Binder replacements in a nanobody against a polysaccharide deacetylase

The target was a polysaccharide deacetylase from Thalassospira.

Target sequence: MGTWDDLRAELDCWAQSDKHATMWWRDDDAVSPTPQLEEILSCERSYHVPLALAVIPGKVEIDLVERLVETLDTRVLQHGWRHENHAPADRKKQELDDVRSTESVLADVQSGFDVLTARFASRFLPVMVPPWNRIAPGVMAGLPDIGLRGVSTFGARTQPCPVPGLLQVNTHIDVIDWRGTRGFVGEAACLDAMIAHLHQRRTGAVDEDETTGLLTHHLVHDVPTTAFLHDLFSFEHSALNWQAIAGVFPWQ

Starting nanobody, numbered sequentially along the chain: EVQLVESGGGVVQPGGSLRLSCAASGFTLSNYKMYWYRQAAGIERELIASIAPRGLTYYADSVKGRFTISRDNSENTMYLQMNSLRAEDTGLYYCVKIDFSPPFFGIIRLVWGQGTLVTVSS

Folding the sequences together gives this model.
Amino acid sequence: MGTWDDLRAELDCWAQSDKHATMWWRDDDAVSPTPQLEEILSCERSYHVPLALAVIPGKVEIDLVERLVETLDTRVLQHGWRHENHAPADRKKQELDDVRSTESVLADVQSGFDVLTARFASRFLPVMVPPWNRIAPGVMAGLPDIGLRGVSTFGARTQPCPVPGLLQVNTHIDVIDWRGTRGFVGEAACLDAMIAHLHQRRTGAVDEDETTGLLTHHLVHDVPTTAFLHDLFSFEHSALNWQAIAGVFPWQ
Amino acid sequence: EVQLVESGGGVVQPGGSLRLSCAASGFTLSNYKMYWYRQAAGIERELIASIAPRGLTYYADSVKGRFTISRDNSENTMYLQMNSLRAEDTGLYYCVKIDFSPPFFGIIRLVWGQGTLVTVSS
Repeated sequence: MGTWDDLRAELDCWAQSDKHATMWWRDDDAVSPTPQLEEILSCERSYHVPLALAVIPGKVEIDLVERLVETLDTRVLQHGWRHENHAPADRKKQELDDVRSTESVLADVQSGFDVLTARFASRFLPVMVPPWNRIAPGVMAGLPDIGLRGVSTFGARTQPCPVPGLLQVNTHIDVIDWRGTRGFVGEAACLDAMIAHLHQRRTGAVDEDETTGLLTHHLVHDVPTTAFLHDLFSFEHSALNWQAIAGVFPWQ
Repeated sequence: EVQLVESGGGVVQPGGSLRLSCAASGFTLSNYKMYWYRQAAGIERELIASIAPRGLTYYADSVKGRFTISRDNSENTMYLQMNSLRAEDTGLYYCVKIDFSPPFFGIIRLVWGQGTLVTVSS
């Protein structure tokens, strides 16, 4: 069972190796400046933990554009097109699917990319965050042509570039118990997931260079989830480094 | 040095047609996603069309079916064919290049041409 002492012990191992245990923070489903969004933006300001906000381009409101100008360094990633399920009823939900023609799906992706470029300019980093963390291989192969240079889903990556020109950096800790209560997954579970990916990076069981990602969904957060985020973001250790979002994807 | 030079603007009656050109220099046009934007007086710039390196196109709803983006890679030139023009199409039309190259390190920057004026009036 994951504890704060267990996390400290893993981070001590990183410090002994003279390495930084790098982390990043992605939050999904933003469209407007809701009270729930304000809560996580206040964490970015108070704790100086950089935030990547996966914005649904087909639903984004101008008020969000205006609000993000006032943030320290909140960056925008692309969350599909309209976050609509196109998978058949007998399959897991997926917007960027293999049922519609690849060209039709890529037209949606291009519409979203162009909207975010126009609205957010330099705050938009060209990273696809597929709704439900699922994307058909043919669609992924077409992302670089549209202008996307990164992709972020969930779980330890098996390779840094799943297709030429596209860098993958995922998230590894999900704070929501989606298959259970749809509330906070629990402190021990979050810490276990964080320690597991950090440990696997340090020991070579997974790609050491993949920054360990925290995944949140501000619209679903309950009081225990919010309390855990405050505890996590206030936790200090010399090896722990919450990366600036532009640095999470080392383009070249 | 990157340069984008638009031409082909002018005065046309409603229902008429115009073809805009964007001559590009300092880069290979077909390697980059390219855009047409327009700006009416007192209004923010509007994205109207784009073309990706492999030819996938996008059109804003306001122009879909009436405008066609294309390019001639041998002449390093992009085009916008505008048919069935309306008064609301009046504005300054810009050729725009997206830039991902270092030193921007994944920051999207837009490089703008000077624009060519299209006036649709009876």

All structures and binding effects described here were predicted by computer, and none was measured in the laboratory.

The first mutant carried Lys33Arg in the binder's CDR1. Lys33 formed a salt bridge with target Asp114, hydrogen-bonded to Gln110 and the Ile146 backbone, and lay against Phe113. The replacement was computed to be strongly unfavorable. No reliable binding arrangement emerged. Since arginine kept the positive charge, its bulkier end group was the likely problem.

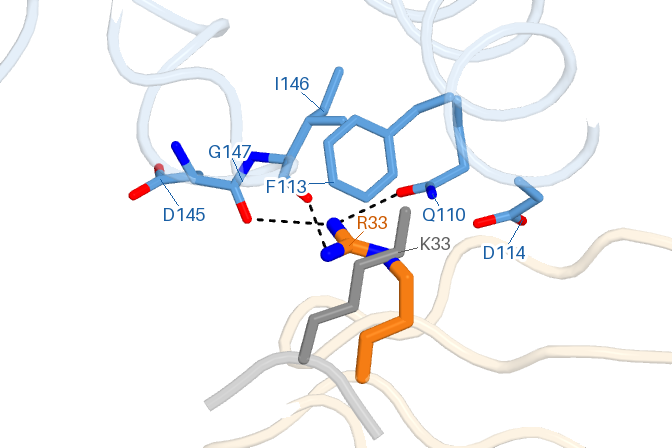
Lys33Arg, with the old side chain in gray, the new one in orange, and target residues including Gln110, Phe113 and Asp114 in blue. Throughout, dashed lines are the polar contacts of just the one model drawn; the description keeps to bonds found in a majority of the models.

Tyr35Leu replaced a CDR1 tyrosine that hydrogen-bonded to target Asp114. This mutant was predicted to bind far worse than the starting design, still the current lead. It could not be placed on the target with confidence. Leucine has no hydroxyl to offer a carboxylate, which may explain the loss.

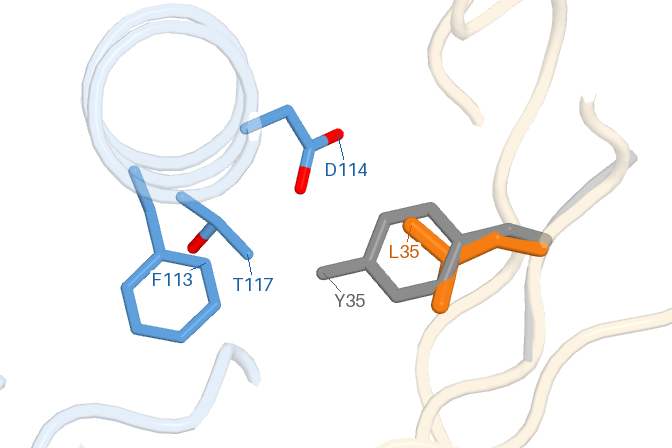
Tyr35Leu beside target Phe113, Asp114 and Thr117.

In CDR3, Ile108Leu altered a side chain resting on target Phe113, Phe124 and Pro126. The replacement was predicted to diminish binding. Leucine kept Phe124 and reached Thr117 but left Phe113 and Pro126, while binder Phe100 lost target Gly147. Isoleucine's branching probably suited this hydrophobic patch better.

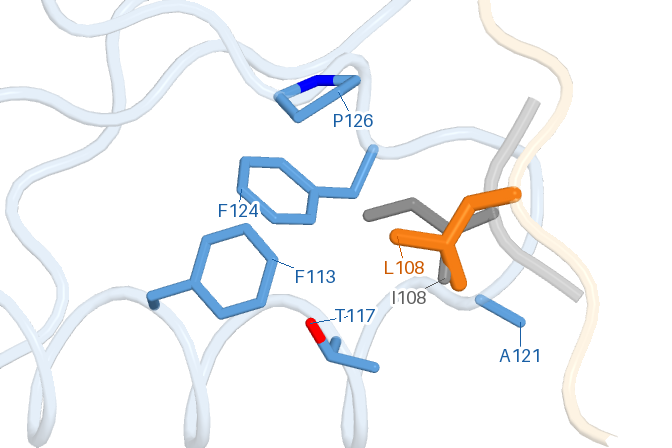
Ile108Leu among target Phe113, Thr117, Phe124 and Pro126.

Ala52Arg put a long, charged side chain where a CDR2 alanine touched target Asp145. Predicted binding was greatly diminished. The model gave no dependable complex, suggesting that there was too little room for arginine despite the nearby negative charge.

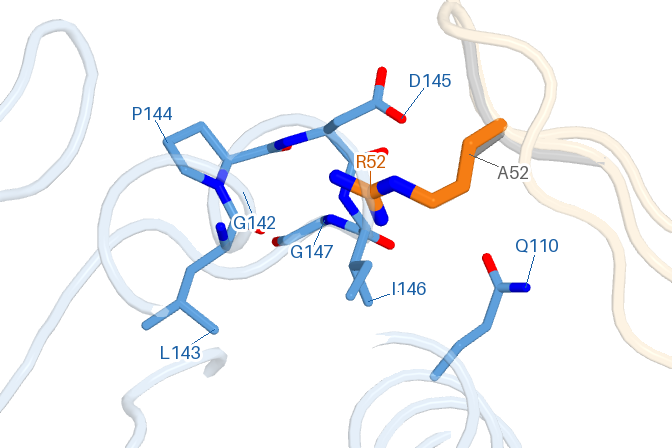
Ala52Arg laid onto the earlier design's pose, near target Gln110, Asp145 and Ile146.

Leu56Met changed a CDR2 residue that contacted target Leu106 and Gln110 and hydrogen-bonded to the latter through its backbone. The mutant was predicted to bind worse. Methionine kept both packing contacts but lost the hydrogen bond. Elsewhere, binder Tyr37 met target Ala118, and binder Ile107 left target Ser122. The more flexible side chain may have held the loop less steadily.

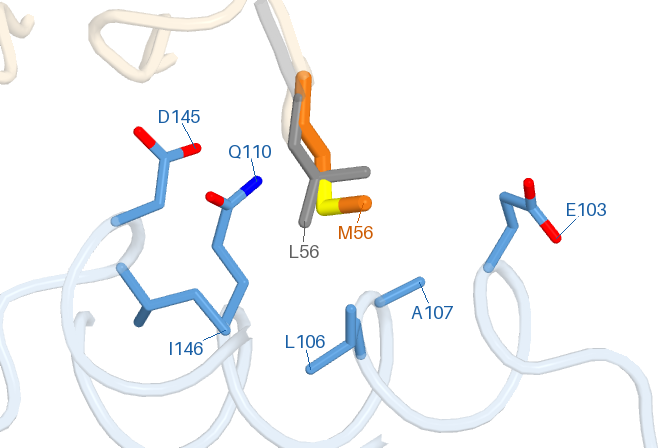
Leu56Met near target Leu106, Ala107 and Gln110.

Tyr35Ser/Pro53Asn replaced both the tyrosine bonded to target Asp114 and a CDR2 proline lying against target Asp145. Together they were computed to be highly unfavorable. No trustworthy pose was found. Serine was perhaps too short to stand in for tyrosine, although the two effects could not be separated.

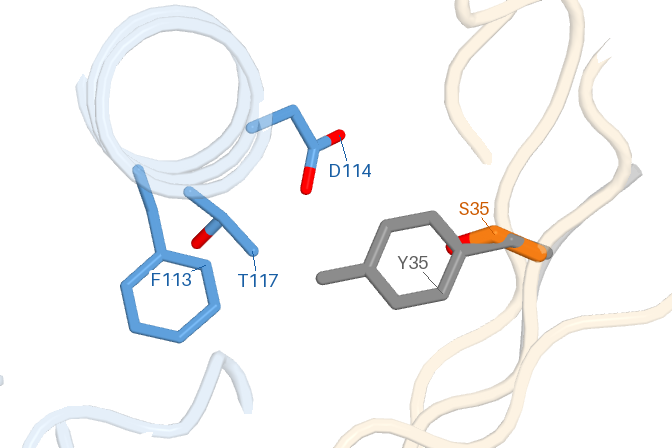
Tyr35Ser with target Phe113, Asp114 and Thr117.

Ile98Leu shifted the branch point of a CDR3 side chain touching target Phe113. It was predicted to boost binding, and this mutant became the current lead. Leucine still touched Phe113. Binder Phe105 gained target Arg149, while binder Phe100 and Ile107 lost target Pro126 and Ser122, respectively. The loop may have settled more comfortably, but these mixed changes did not clearly explain the gain.

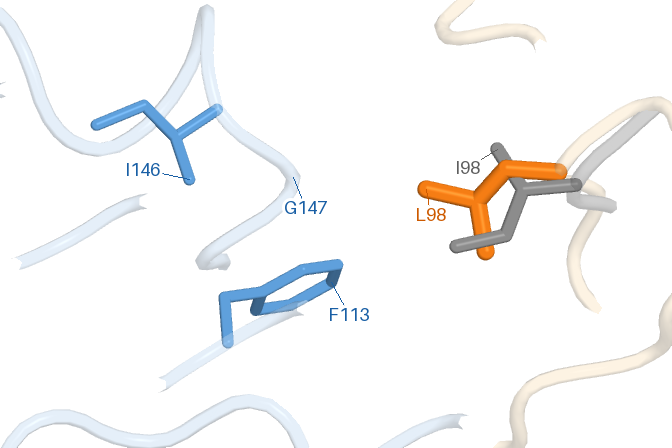
Ile98Leu beside target Phe113, Ile146 and Gly147.

Thr57Ser removed a methyl group from a CDR2 residue whose backbone hydrogen-bonded to target Gln110. Predicted binding was essentially unchanged, and the current lead was kept. Serine only grazed Gln110, and binder Leu56 lost contact with target Ile146, so those interactions apparently contributed little.

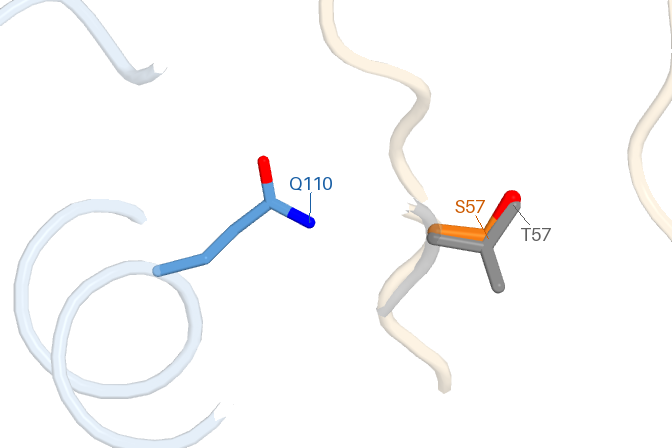
Thr57Ser next to target Gln110.

Lys33Ser/Ile108Ser shortened the lysine paired with target Asp114 and the isoleucine covering target Phe113, Phe124 and Pro126. This mutant was predicted to bind much worse. The nanobody took a different pose, with Ser33 hydrogen-bonded to target Thr117 and Ser108 just brushing target Ser122. Removing a salt bridge and a hydrophobic contact together probably left too little to hold the original orientation.

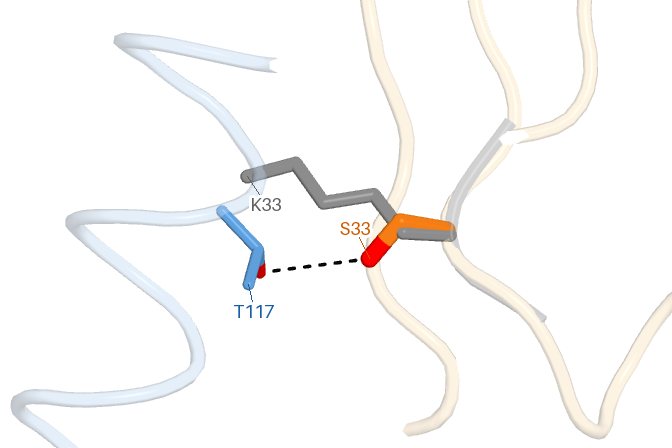
Lys33Ser near target Thr117, with the old binder laid onto the new pose.

Tyr35Asn/Ala52Gln introduced amides in place of the tyrosine that touched and hydrogen-bonded to target Asp114 and the alanine beside target Asp145. The pair was predicted to diminish binding sharply. No convincing complex formed. Either replacement could have been responsible, since both positions had already proved sensitive on their own.

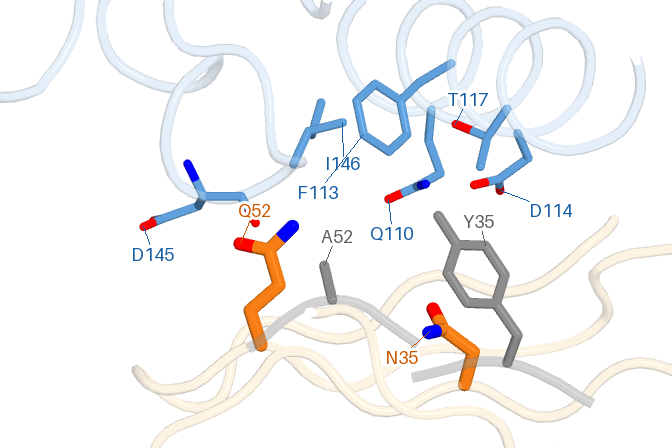
Tyr35Asn/Ala52Gln with target Gln110, Asp114 and Asp145.

Pro53Arg/Phe100Tyr changed the proline against target Asp145 and a CDR3 phenylalanine against target Arg149. The combination was computed to be favorable and joined Ile98Leu in the current lead. Arg53 formed a salt bridge and a backbone-to-backbone hydrogen bond with Asp145, and also bonded to the backbone of target Pro144. Tyr100 kept Arg149 and hydrogen-bonded to the backbone of target Gly147. Binder Phe104 and Phe105 gained contacts, while binder Lys33, Ala52 and Arg54 gave some up. Charge pairing and new hydrogen bonds plausibly drove the gain, but neither replacement was tested alone.

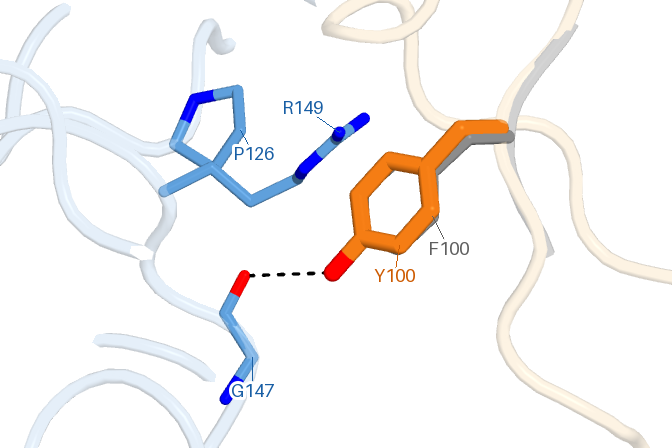
Phe100Tyr beside target Pro126, Gly147 and Arg149.

Lys33Arg was then tried in this lead, where lysine bonded to target Gln110 and Asp114 and lay against Phe113 and Ile146. The mutant was predicted to bind far worse. Arginine retained the salt bridge but lost the Gln110 hydrogen bond and the Phe113 contact. Binder Tyr35 no longer packed against Asp114, and binder Ser50 lost its hydrogen bond to it. The larger group seemed to disturb the network around that aspartate.

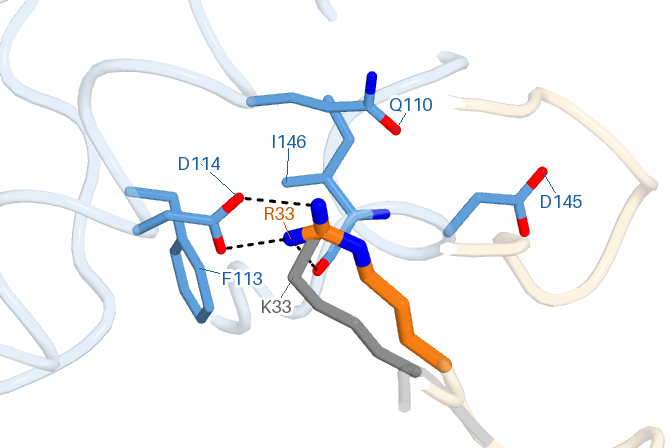
Lys33Arg among target Gln110, Phe113, Asp114 and Ile146.

Phe105Met replaced a CDR3 residue that hydrogen-bonded to target Arg149 through its backbone. The effect was computed to be about neutral, and Phe105 stayed. Methionine preserved the bond, as might be expected of a main-chain interaction. Added packing by binder Tyr100, Phe104 and Ile107 brought no evident benefit.

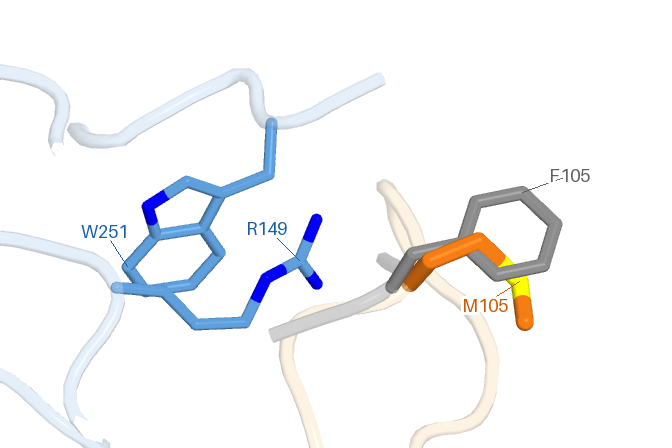
Phe105Met near target Arg149 and Trp251.

Gly106Val added a side chain where CDR3 only skimmed target Leu125, Pro126, Arg149 and Trp251. This mutant was predicted to bind better and became the current lead. Valine nestled against target Pro126 and Ala246. Binder Tyr100 also reached Pro126, and binder Phe104 gained target Pro250 and a backbone hydrogen bond with Trp251, although binder Ile108 left target Phe113. Valine likely filled a hydrophobic gap and stiffened the loop.

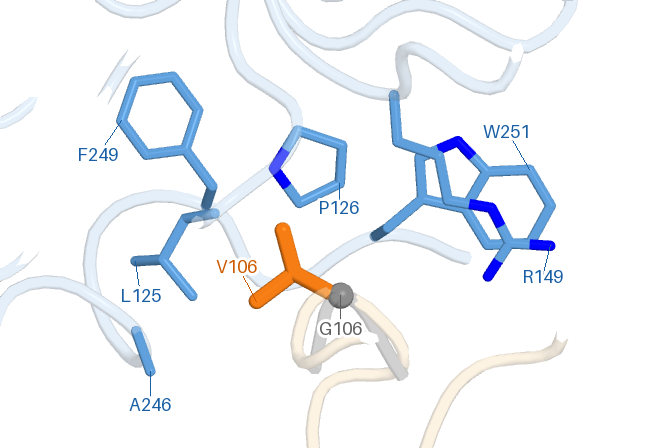
Gly106Val among target Leu125, Pro126, Ala246 and Trp251.

Ala52Leu enlarged an alanine that now made only glancing contact with target Gln110, Asp145 and Ile146. The replacement was computed to be very unfavorable. Leucine packed against those residues, but hydrogen bonds from binder Lys33 to Gln110 and from the binder Arg53 backbone to Asp145 disappeared, as did binder Leu56's contact with target Leu106. The extra bulk probably wedged the surfaces apart, consistent with the arginine and glutamine mutants here.

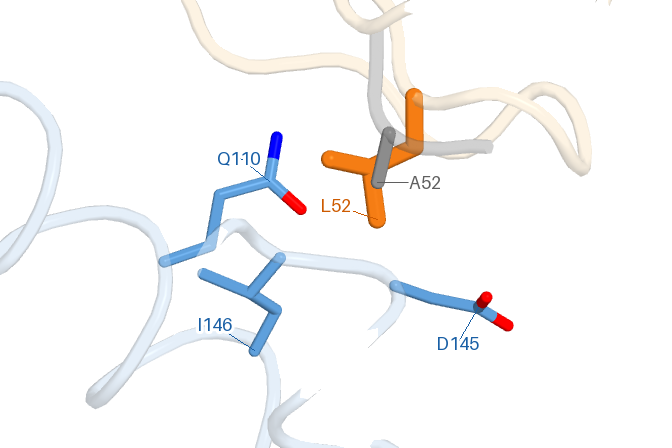
Ala52Leu beside target Gln110, Asp145 and Ile146.

Tyr100Asn replaced the tyrosine that lay on target Pro126 and Arg149 and bonded to the Gly147 backbone. It was predicted to diminish binding severely. Asparagine kept the Gly147 bond and added hydrogen bonds to Arg149, but the ring's packing vanished, and binder Phe104 lost target Ala246, Gly247 and Pro250. Extra polar bonds apparently could not substitute for an aromatic surface.

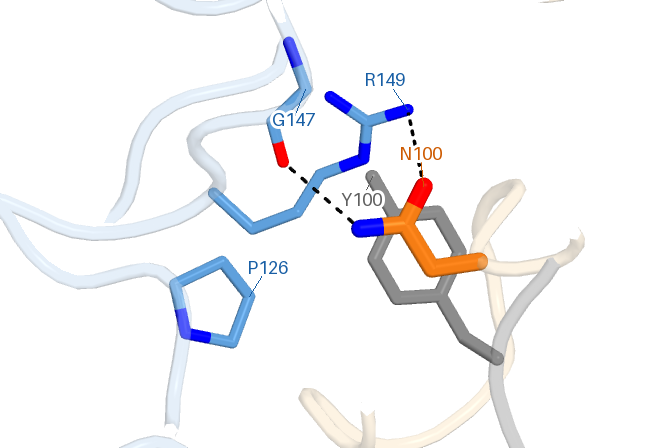
Tyr100Asn with target Pro126, Gly147 and Arg149.

Tyr100Phe/Pro103Asn removed the hydroxyl from the tyrosine bonded to target Gly147 and replaced a CDR3 proline with no consistent target contact. Predicted binding stayed about level, and the current lead was retained. Phe100 kept only target Arg149, and Asn103 scarcely reached target Trp251. Binder Phe104 lost contacts while Phe105 and Val106 gained others. The ring thus seemed more important than the hydroxyl, though compensation by Asn103 remained possible.

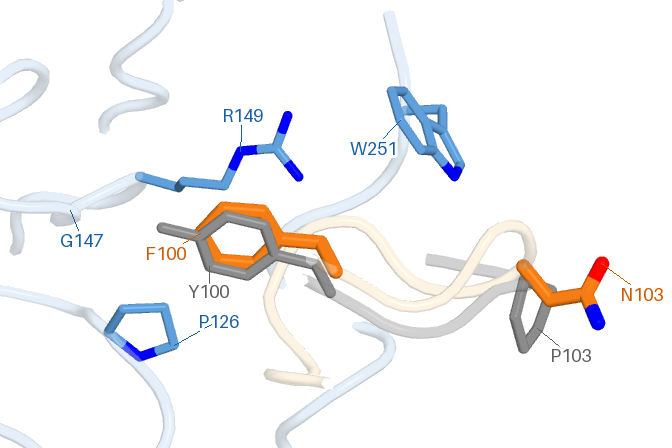
Tyr100Phe/Pro103Asn near target Pro126, Gly147, Arg149 and Trp251.

The best design overall carried Pro53Arg/Ile98Leu/Phe100Tyr/Gly106Val. It had a confidently modelled interface and was predicted to bind far better than the starting nanobody.

Final sequence: EVQLVESGGGVVQPGGSLRLSCAASGFTLSNYKMYWYRQAAGIERELIASIARRGLTYYADSVKGRFTISRDNSENTMYLQMNSLRAEDTGLYYCVKLDYSPPFFVIIRLVWGQGTLVTVSS

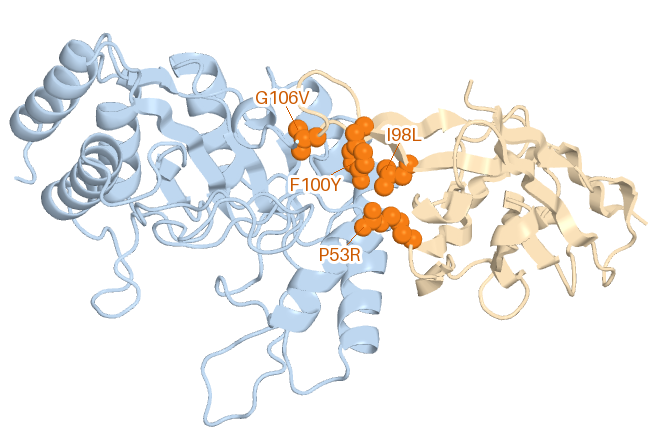
The whole final complex, with the target in pale blue, the binder in pale orange, and side chains that differ from the start as orange spheres.

For this target, the predictions favored a closely fitted polar network around its Asp114 and Gln110, supplied by binder Lys33, Tyr35 and Ser50. In CDR2 they favored a small alanine at 52, leucine at 56 and, as part of a paired replacement, arginine at 53 facing target Asp145. In CDR3 they favored hydrophobic side chains of particular shapes: leucine at 98 on target Phe113, an aromatic ring at 100 against target Arg149, valine at 106 on target Pro126 and Ala246, and isoleucine at 108 on target Phe124 and Pro126. Binder positions 57, 103 and 105 tolerated the replacements tried. The changes to avoid were replacing Lys33, even with arginine, removing the ring at 35 or 100, and adding bulk at 52.